Editing a nanobody against a Pseudomonas DUF2513 protein

Target, a DUF2513 domain-containing protein from Pseudomonas (possibly one domain of it): MQRDMDLMRLVVLEVEKDHQGPNDLVSYEDFESDMVIDGFTPAQVEYHLKLAVQSRLFDMPRNAGGLYIFSGLTPSGHDFADSVRDEKIWKMTKEGALKAGGFTFELLGQLAKGLVKQQIEKRTGVTL

Starting nanobody, numbered sequentially along the chain: QVQLVESGGGLVRPGGSLRLSCAASGSSLSFYQVGWYRQAPGKQRELVARIIGDTWTDYADSVKGRFTISRDNAKNAVYLQMNSLKPEDTAVYYCNAQHKSKGAEQYWGQGTQVTVSS

All structures and effects described here come from computation, not from experiment.

Trial 1. The edit is lysine 100 to leucine, in the binder's CDR3. Lys100 forms salt bridges with the target's Glu29 and Asp34 and a backbone-to-backbone hydrogen bond with its Ser27. Against the target, the leucine form is predicted to perform far worse than the reference, here the starting design. No reliable binding arrangement emerges. Leucine cannot pair with acidic side chains, which probably accounts for the loss.

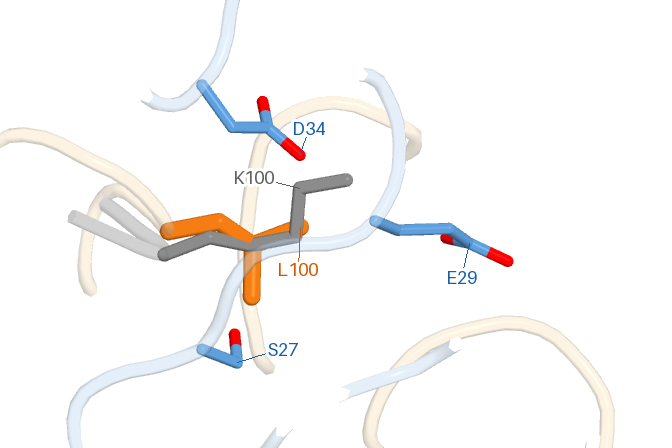
Lysine 100 to leucine, laid onto the reference pose near target Ser27, Glu29 and Asp34, with the old side chain gray, the new one orange and target residues blue. Throughout, dashed lines are the polar contacts of just the one model drawn; the description keeps to bonds found in a majority of the models.

Trial 2. Glutamine 98, which hydrogen-bonds from CDR3 to the target's Asp24, goes to arginine. Judged against the reference, the edit confers essentially no change in predicted binding and is not kept. Arg98 lies against Asp24 and forms a salt bridge with it. The cost of stripping water from the charges may offset their attraction.

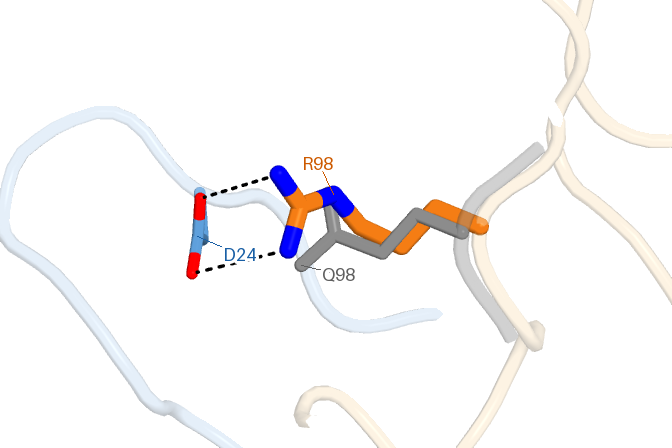
Glutamine 98 to arginine, with target Asp24.

Trial 3. The edit is arginine 50 to leucine, in CDR2, where the arginine rests against Leu25 in a target loop. After this edit, the binder is expected to lose affinity relative to the reference. Leu50 only grazes Leu25, and CDR3 loses both the Gly103 hydrogen bond to target Asp18 and the Ala104 contact with target Gln20. A hydrophobic side chain is evidently not enough here, and the effect appears to spread across the interface.

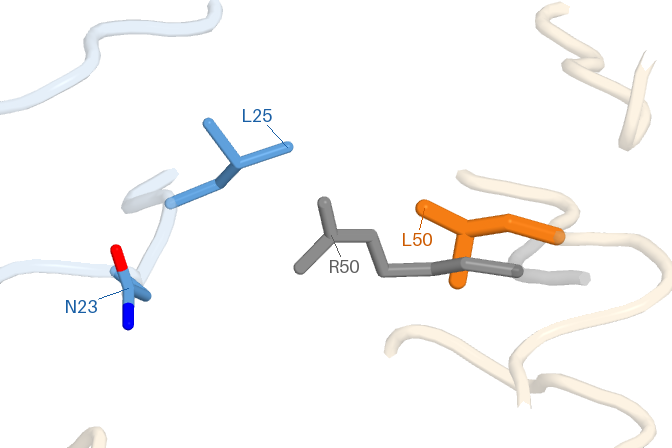
Arginine 50 to leucine, with target Asn23 and Leu25.

Trial 4. Isoleucine 52 to leucine alters a CDR2 residue that touches the target's Leu25, Leu67 and Ile69. Modelled binding shows a gain over the reference, and this variant becomes the new reference. Leu52 keeps Leu25 and Ile69 but gives up Leu67. Elsewhere, binder Trp56 now reaches target Ala64, and binder Lys100 settles against target Asp34. Moving the side chain's branch point may let the neighbouring residues seat better.

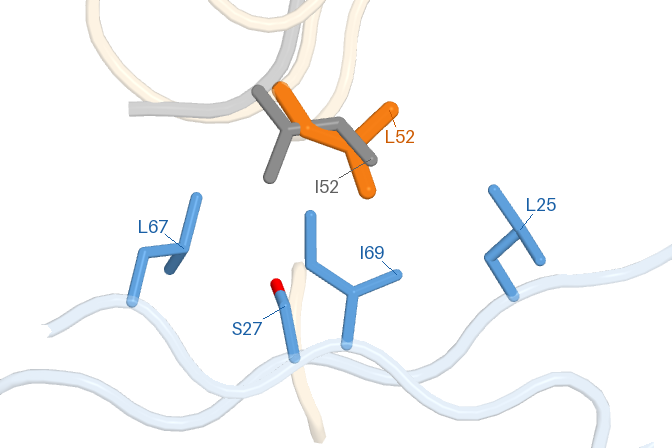
Isoleucine 52 to leucine, with target Leu25, Leu67 and Ile69.

Trial 5. The edit is lysine 100 to methionine. In the current reference, this CDR3 lysine hydrogen-bonds through its backbone to target Ser27 and lies along target Asp34, forming a salt bridge. For this binder, the edit is predicted to hinder binding severely. The complex cannot be modelled with confidence. Methionine offers much of lysine's length and flexibility, so the missing charged tip is the likely cause.

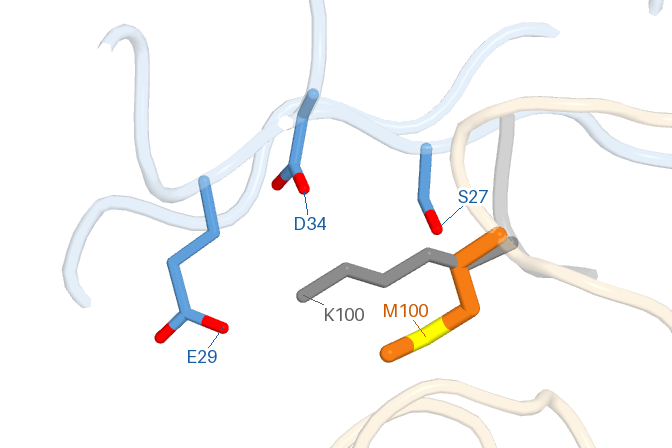
Lysine 100 to methionine, laid onto the reference pose near target Ser27, Glu29 and Asp34.

Trial 6. Leucine 52, in contact with the target's Leu25 and Ile69, goes to threonine. The threonine form performs far worse than the reference in the prediction, with no dependable placement on the target. Threonine is shorter and brings a hydroxyl to a nonpolar patch, where it probably lacks a good partner.

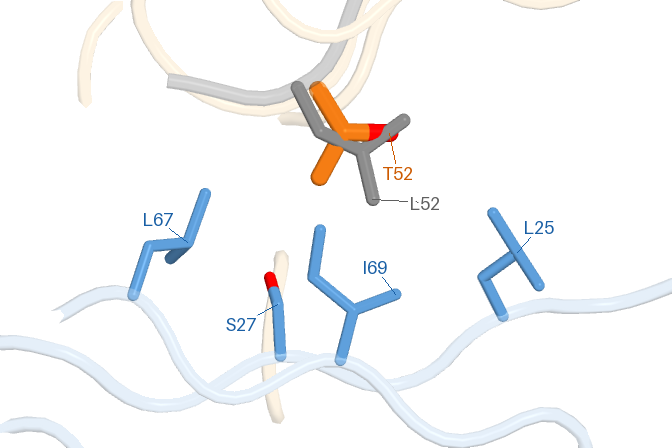
Leucine 52 to threonine, with target Leu25, Leu67 and Ile69.

Trial 7. The edit is leucine 52 to serine, at the same CDR2 contact with target Leu25 and Ile69. Judged against the reference, it confers greatly diminished predicted binding. The binder's position is again uncertain. Small, polar serine would leave much of this hydrophobic surface uncovered.

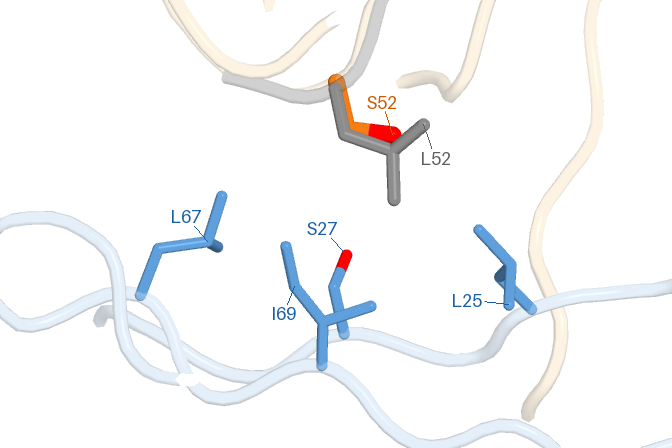
Leucine 52 to serine, laid onto the reference pose near target Leu25, Leu67 and Ile69.

Trial 8. Lysine 100 to serine replaces the CDR3 residue that engages target Ser27 through its backbone and target Asp34 through its side chain. After the edit, the binder is expected to show a large loss in affinity relative to the reference. No convincing complex results. Serine has neither the reach nor the charge for the salt bridge, and with leucine and methionine also faring badly, charge looks like the common factor.

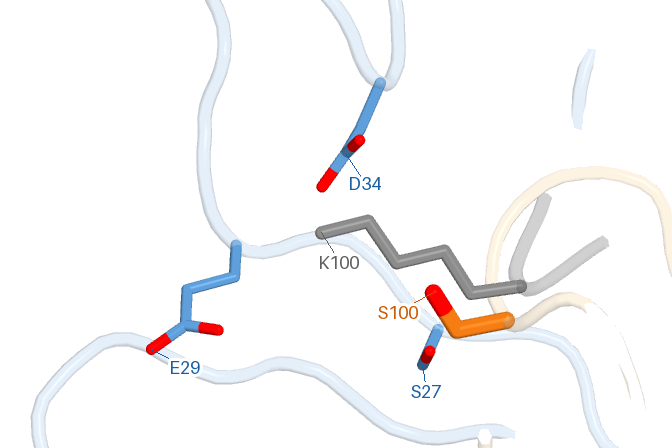
Lysine 100 to serine, with target Ser27, Glu29 and Asp34.

Trial 9. The edit is arginine 50 to lysine. Arg50 now donates a hydrogen bond to the backbone of target Asn23 as well as touching target Leu25. The computed result for binding is a large loss relative to the reference, and the variant has no well-defined pose. Lysine preserves the charge, so the site probably depends on the reach and shape of arginine's flat guanidinium group.

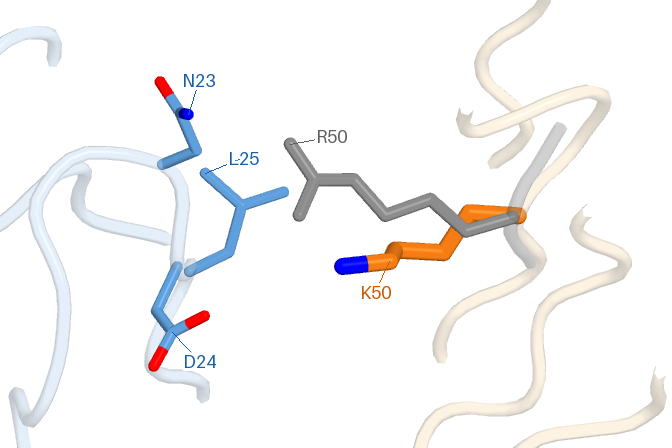
Arginine 50 to lysine, with target Asn23, Asp24 and Leu25.

Trial 10. Arginine 50 to methionine changes the same CDR2 partner of the target's Asn23 backbone and Leu25 side chain. The edit is predicted to hinder binding greatly, leaving no trustworthy model of the complex. Methionine could in principle lie against Leu25 but cannot donate the hydrogen bond. Together with leucine and lysine, it suggests that arginine's combination of features is needed.

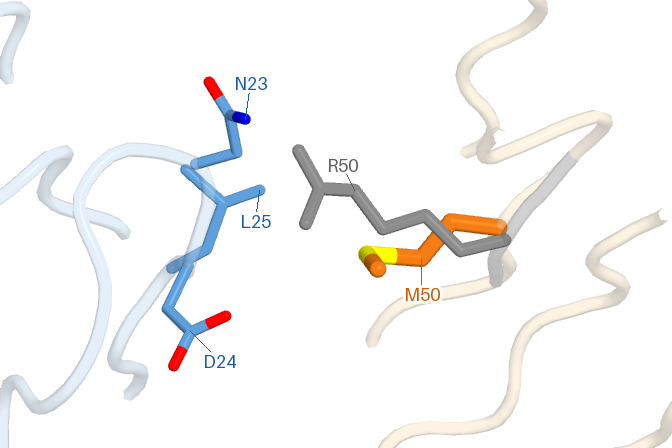
Arginine 50 to methionine, laid onto the reference pose near target Asn23, Asp24 and Leu25.

Trial 11. The edit is glutamine 33 to asparagine, in CDR1. Gln33 hydrogen-bonds to the backbone of target Leu25. Against the target, the asparagine form is modelled as performing worse than the reference. Asn33 bonds to target Ser27 instead, and the binder loses the Trp56 contact with Ala64, the Lys100 salt bridge to Asp34 and the Gly103 hydrogen bond to Asp18. The shorter amide may shift the whole binder in finding its new partner.

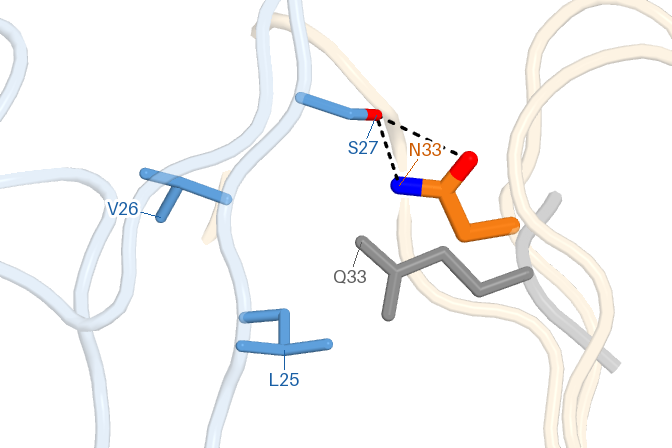
Glutamine 33 to asparagine, with target Leu25, Val26 and Ser27.

Trial 12. Glycine 103, in CDR3, goes to asparagine. Its only contact is a backbone-to-backbone hydrogen bond with Asp18, in a target helix. Judged against the reference, the edit confers greatly improved predicted binding, and the variant, which also carries Leu52, becomes the reference. Asn103 retains that bond, leans against target Gln20 and adds a hydrogen bond to the backbone of target Leu25. The amide seems to fill vacant space while satisfying an available backbone group.

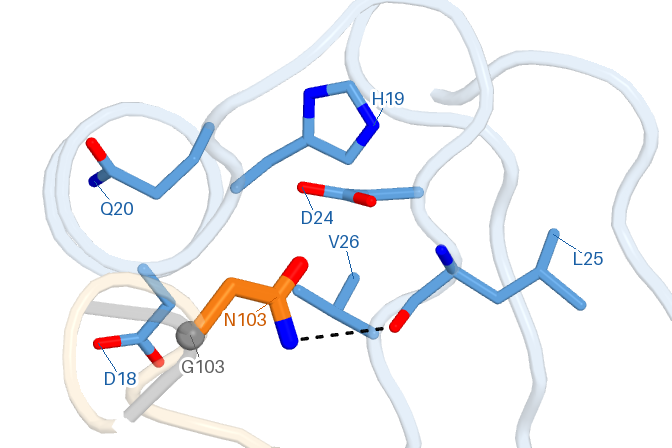
Glycine 103 to asparagine, with target Asp18, Gln20 and Leu25.

Trial 13. The edit is serine 101 to aspartate. This CDR3 serine touches the target's Tyr28 and hydrogen-bonds to the backbone of its Asp34. After the edit, the binder is expected to suffer a large loss in affinity relative to the reference. Its docking is no longer clear. A carboxylate here would sit near the target's Asp34 and Asp18, making repulsion a plausible cause.

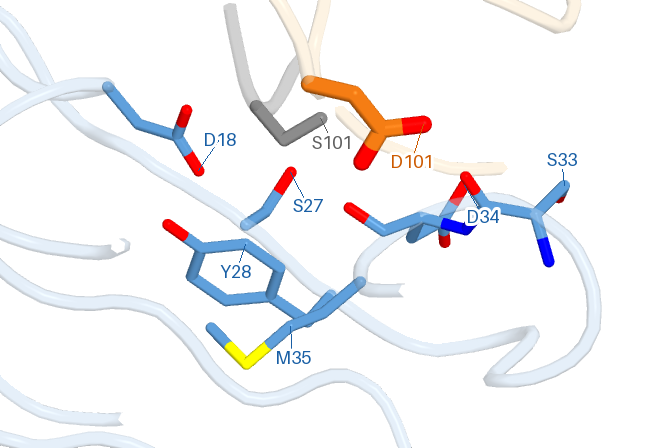
Serine 101 to aspartate, laid onto the reference pose near target Asp18, Tyr28 and Asp34.

Trial 14. Leucine 52 to phenylalanine puts an aromatic ring at the contact with target Leu25 and Ile69. The modelled result is a large loss in binding relative to the reference. Phe52 still touches both residues, while binder Lys100 regains a salt bridge to target Glu29 and no longer nestles against Asp34. These contacts do not explain so large a drop, though the ring may be too bulky to fit comfortably.

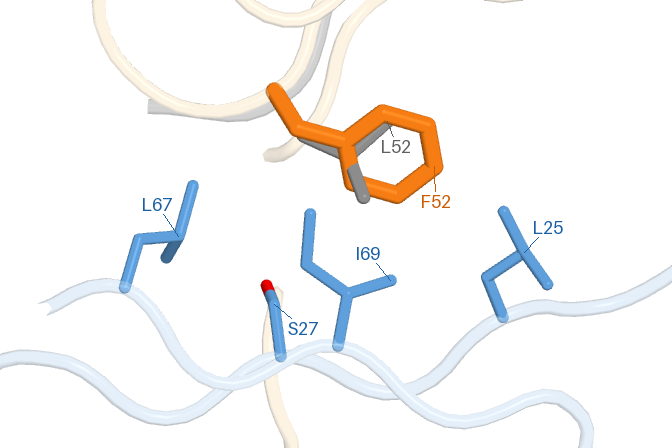
Leucine 52 to phenylalanine, with target Leu25, Leu67 and Ile69.

Trial 15. The edit is alanine 104 to proline, where CDR3 meets the target's Gln20. For this binder, it is predicted to hinder binding severely, and no credible bound arrangement is found. Proline restricts the backbone and removes its amide hydrogen, which could distort the loop right beside Asn103.

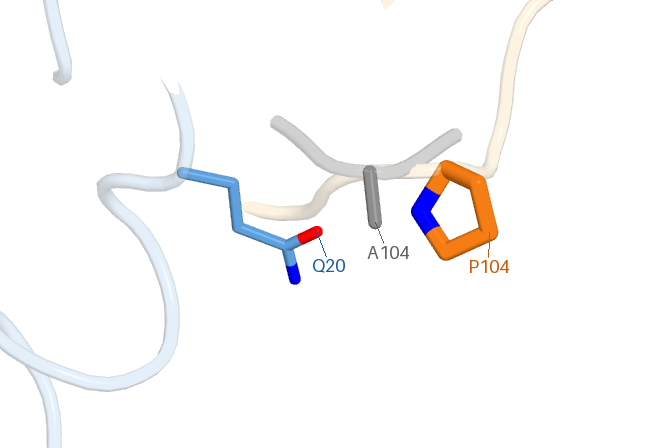
Alanine 104 to proline, with target Gln20.

Trial 16. Serine 101, which contacts target Tyr28 and the backbone of target Asp34, goes to asparagine. Against the target, the asparagine form is predicted to perform better than the reference and replaces it, retaining Leu52 and Asn103. Asn101 hydrogen-bonds to the backbone of target Ser27 and fits against both Tyr28 and Asp34, although binder Lys100 gives up its close packing with Asp34. Asparagine is nearly the shape of aspartate, so being neutral and able to donate hydrogen bonds is probably what separates them.

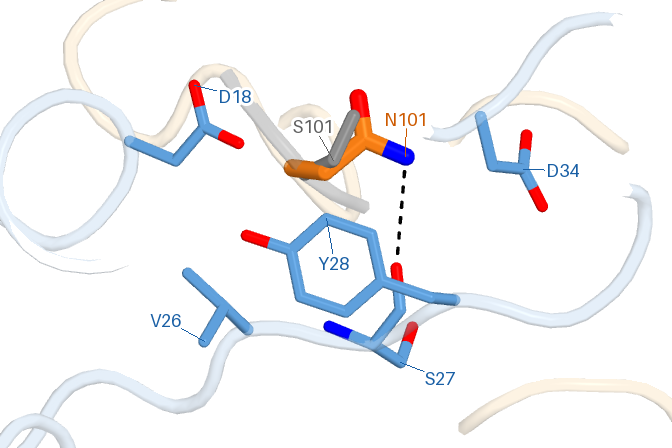
Serine 101 to asparagine, with target Ser27, Tyr28 and Asp34.

Trial 17. The edit is leucine 52 to valine, shortening the side chain that meets target Leu25 and Ile69. Judged against the reference, it confers about the same computed binding, so leucine stays. Val52 touches only Ile69, but binder Gln33 now lies against Leu25, perhaps compensating. Valine resembles threonine in shape, which suggests that polarity caused threonine's loss, although the two are tested in different references.

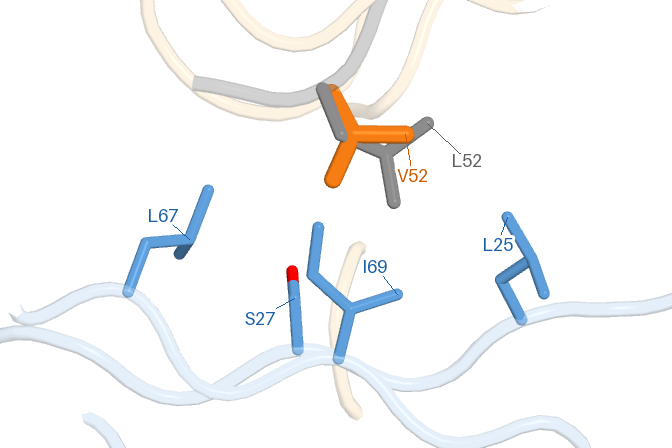
Leucine 52 to valine, with target Leu25, Leu67 and Ile69.

Trial 18. Asparagine 101 to lysine replaces the CDR3 amide that bonds to the target's Ser27 backbone and touches its Tyr28 and Asp34. After the edit, the binder is expected to show a large loss in affinity relative to the reference. The prediction settles on no reliable complex. Despite the acidic neighbours, lysine may be too long for this spot, which appears to suit compact, neutral polar groups.

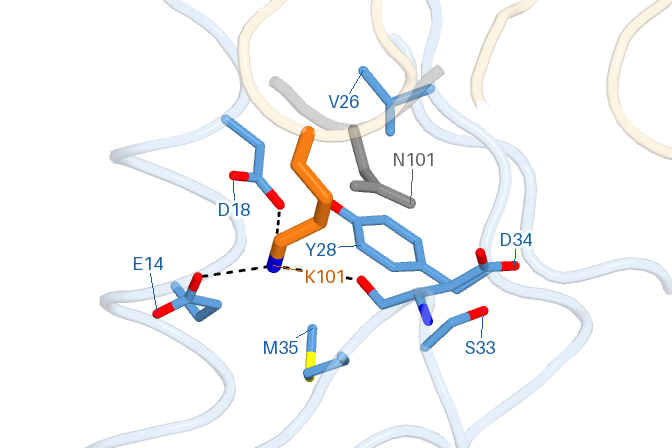
Asparagine 101 to lysine, with target Asp18, Tyr28 and Asp34.

The best design is the trial 16 variant, combining isoleucine 52 to leucine, glycine 103 to asparagine and serine 101 to asparagine. It is predicted to bind far better than the start, with a confidently modelled interface.

Final sequence: QVQLVESGGGLVRPGGSLRLSCAASGSSLSFYQVGWYRQAPGKQRELVARILGDTWTDYADSVKGRFTISRDNAKNAVYLQMNSLKPEDTAVYYCNAQHKNKNAEQYWGQGTQVTVSS

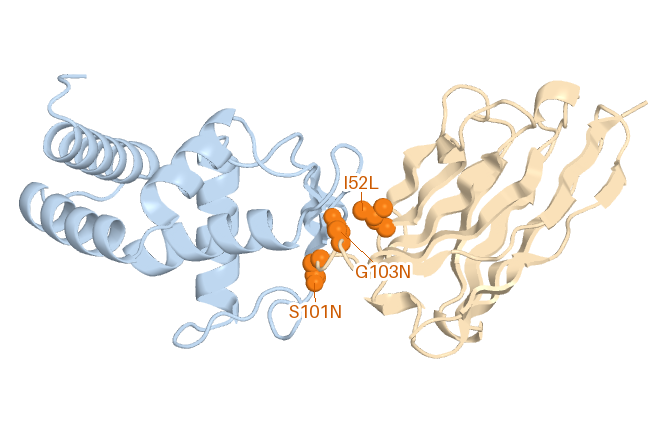
The final complex, with the target pale blue, the binder pale orange and side chains that differ from the start as orange spheres.

The predictions favor a binder that surrounds the target's Leu25 and covers nearby Ile69. Binder position 52 suits a modest aliphatic side chain, leucine or valine, with isoleucine behind leucine. Trp56, never edited, extends this patch to the target's Arg62 and Ala64. Gln33 and Arg50 hold the target's backbone at Leu25 and Asn23, and even their close chemical relatives are predicted to weaken binding.

In CDR3, the predictions favor lysine at 100 for the target's Asp34, and asparagines at 101 and 103, which bond to the target's backbone at Ser27 and Leu25 while covering Tyr28 and the stretch from Asp18 to Gln20. Position 98 accepts glutamine or arginine opposite target Asp24, and alanine serves at 104 against target Gln20. They disfavor polar or bulky aromatic residues at 52, uncharged replacements at 100, either charge at 101, and proline at 104.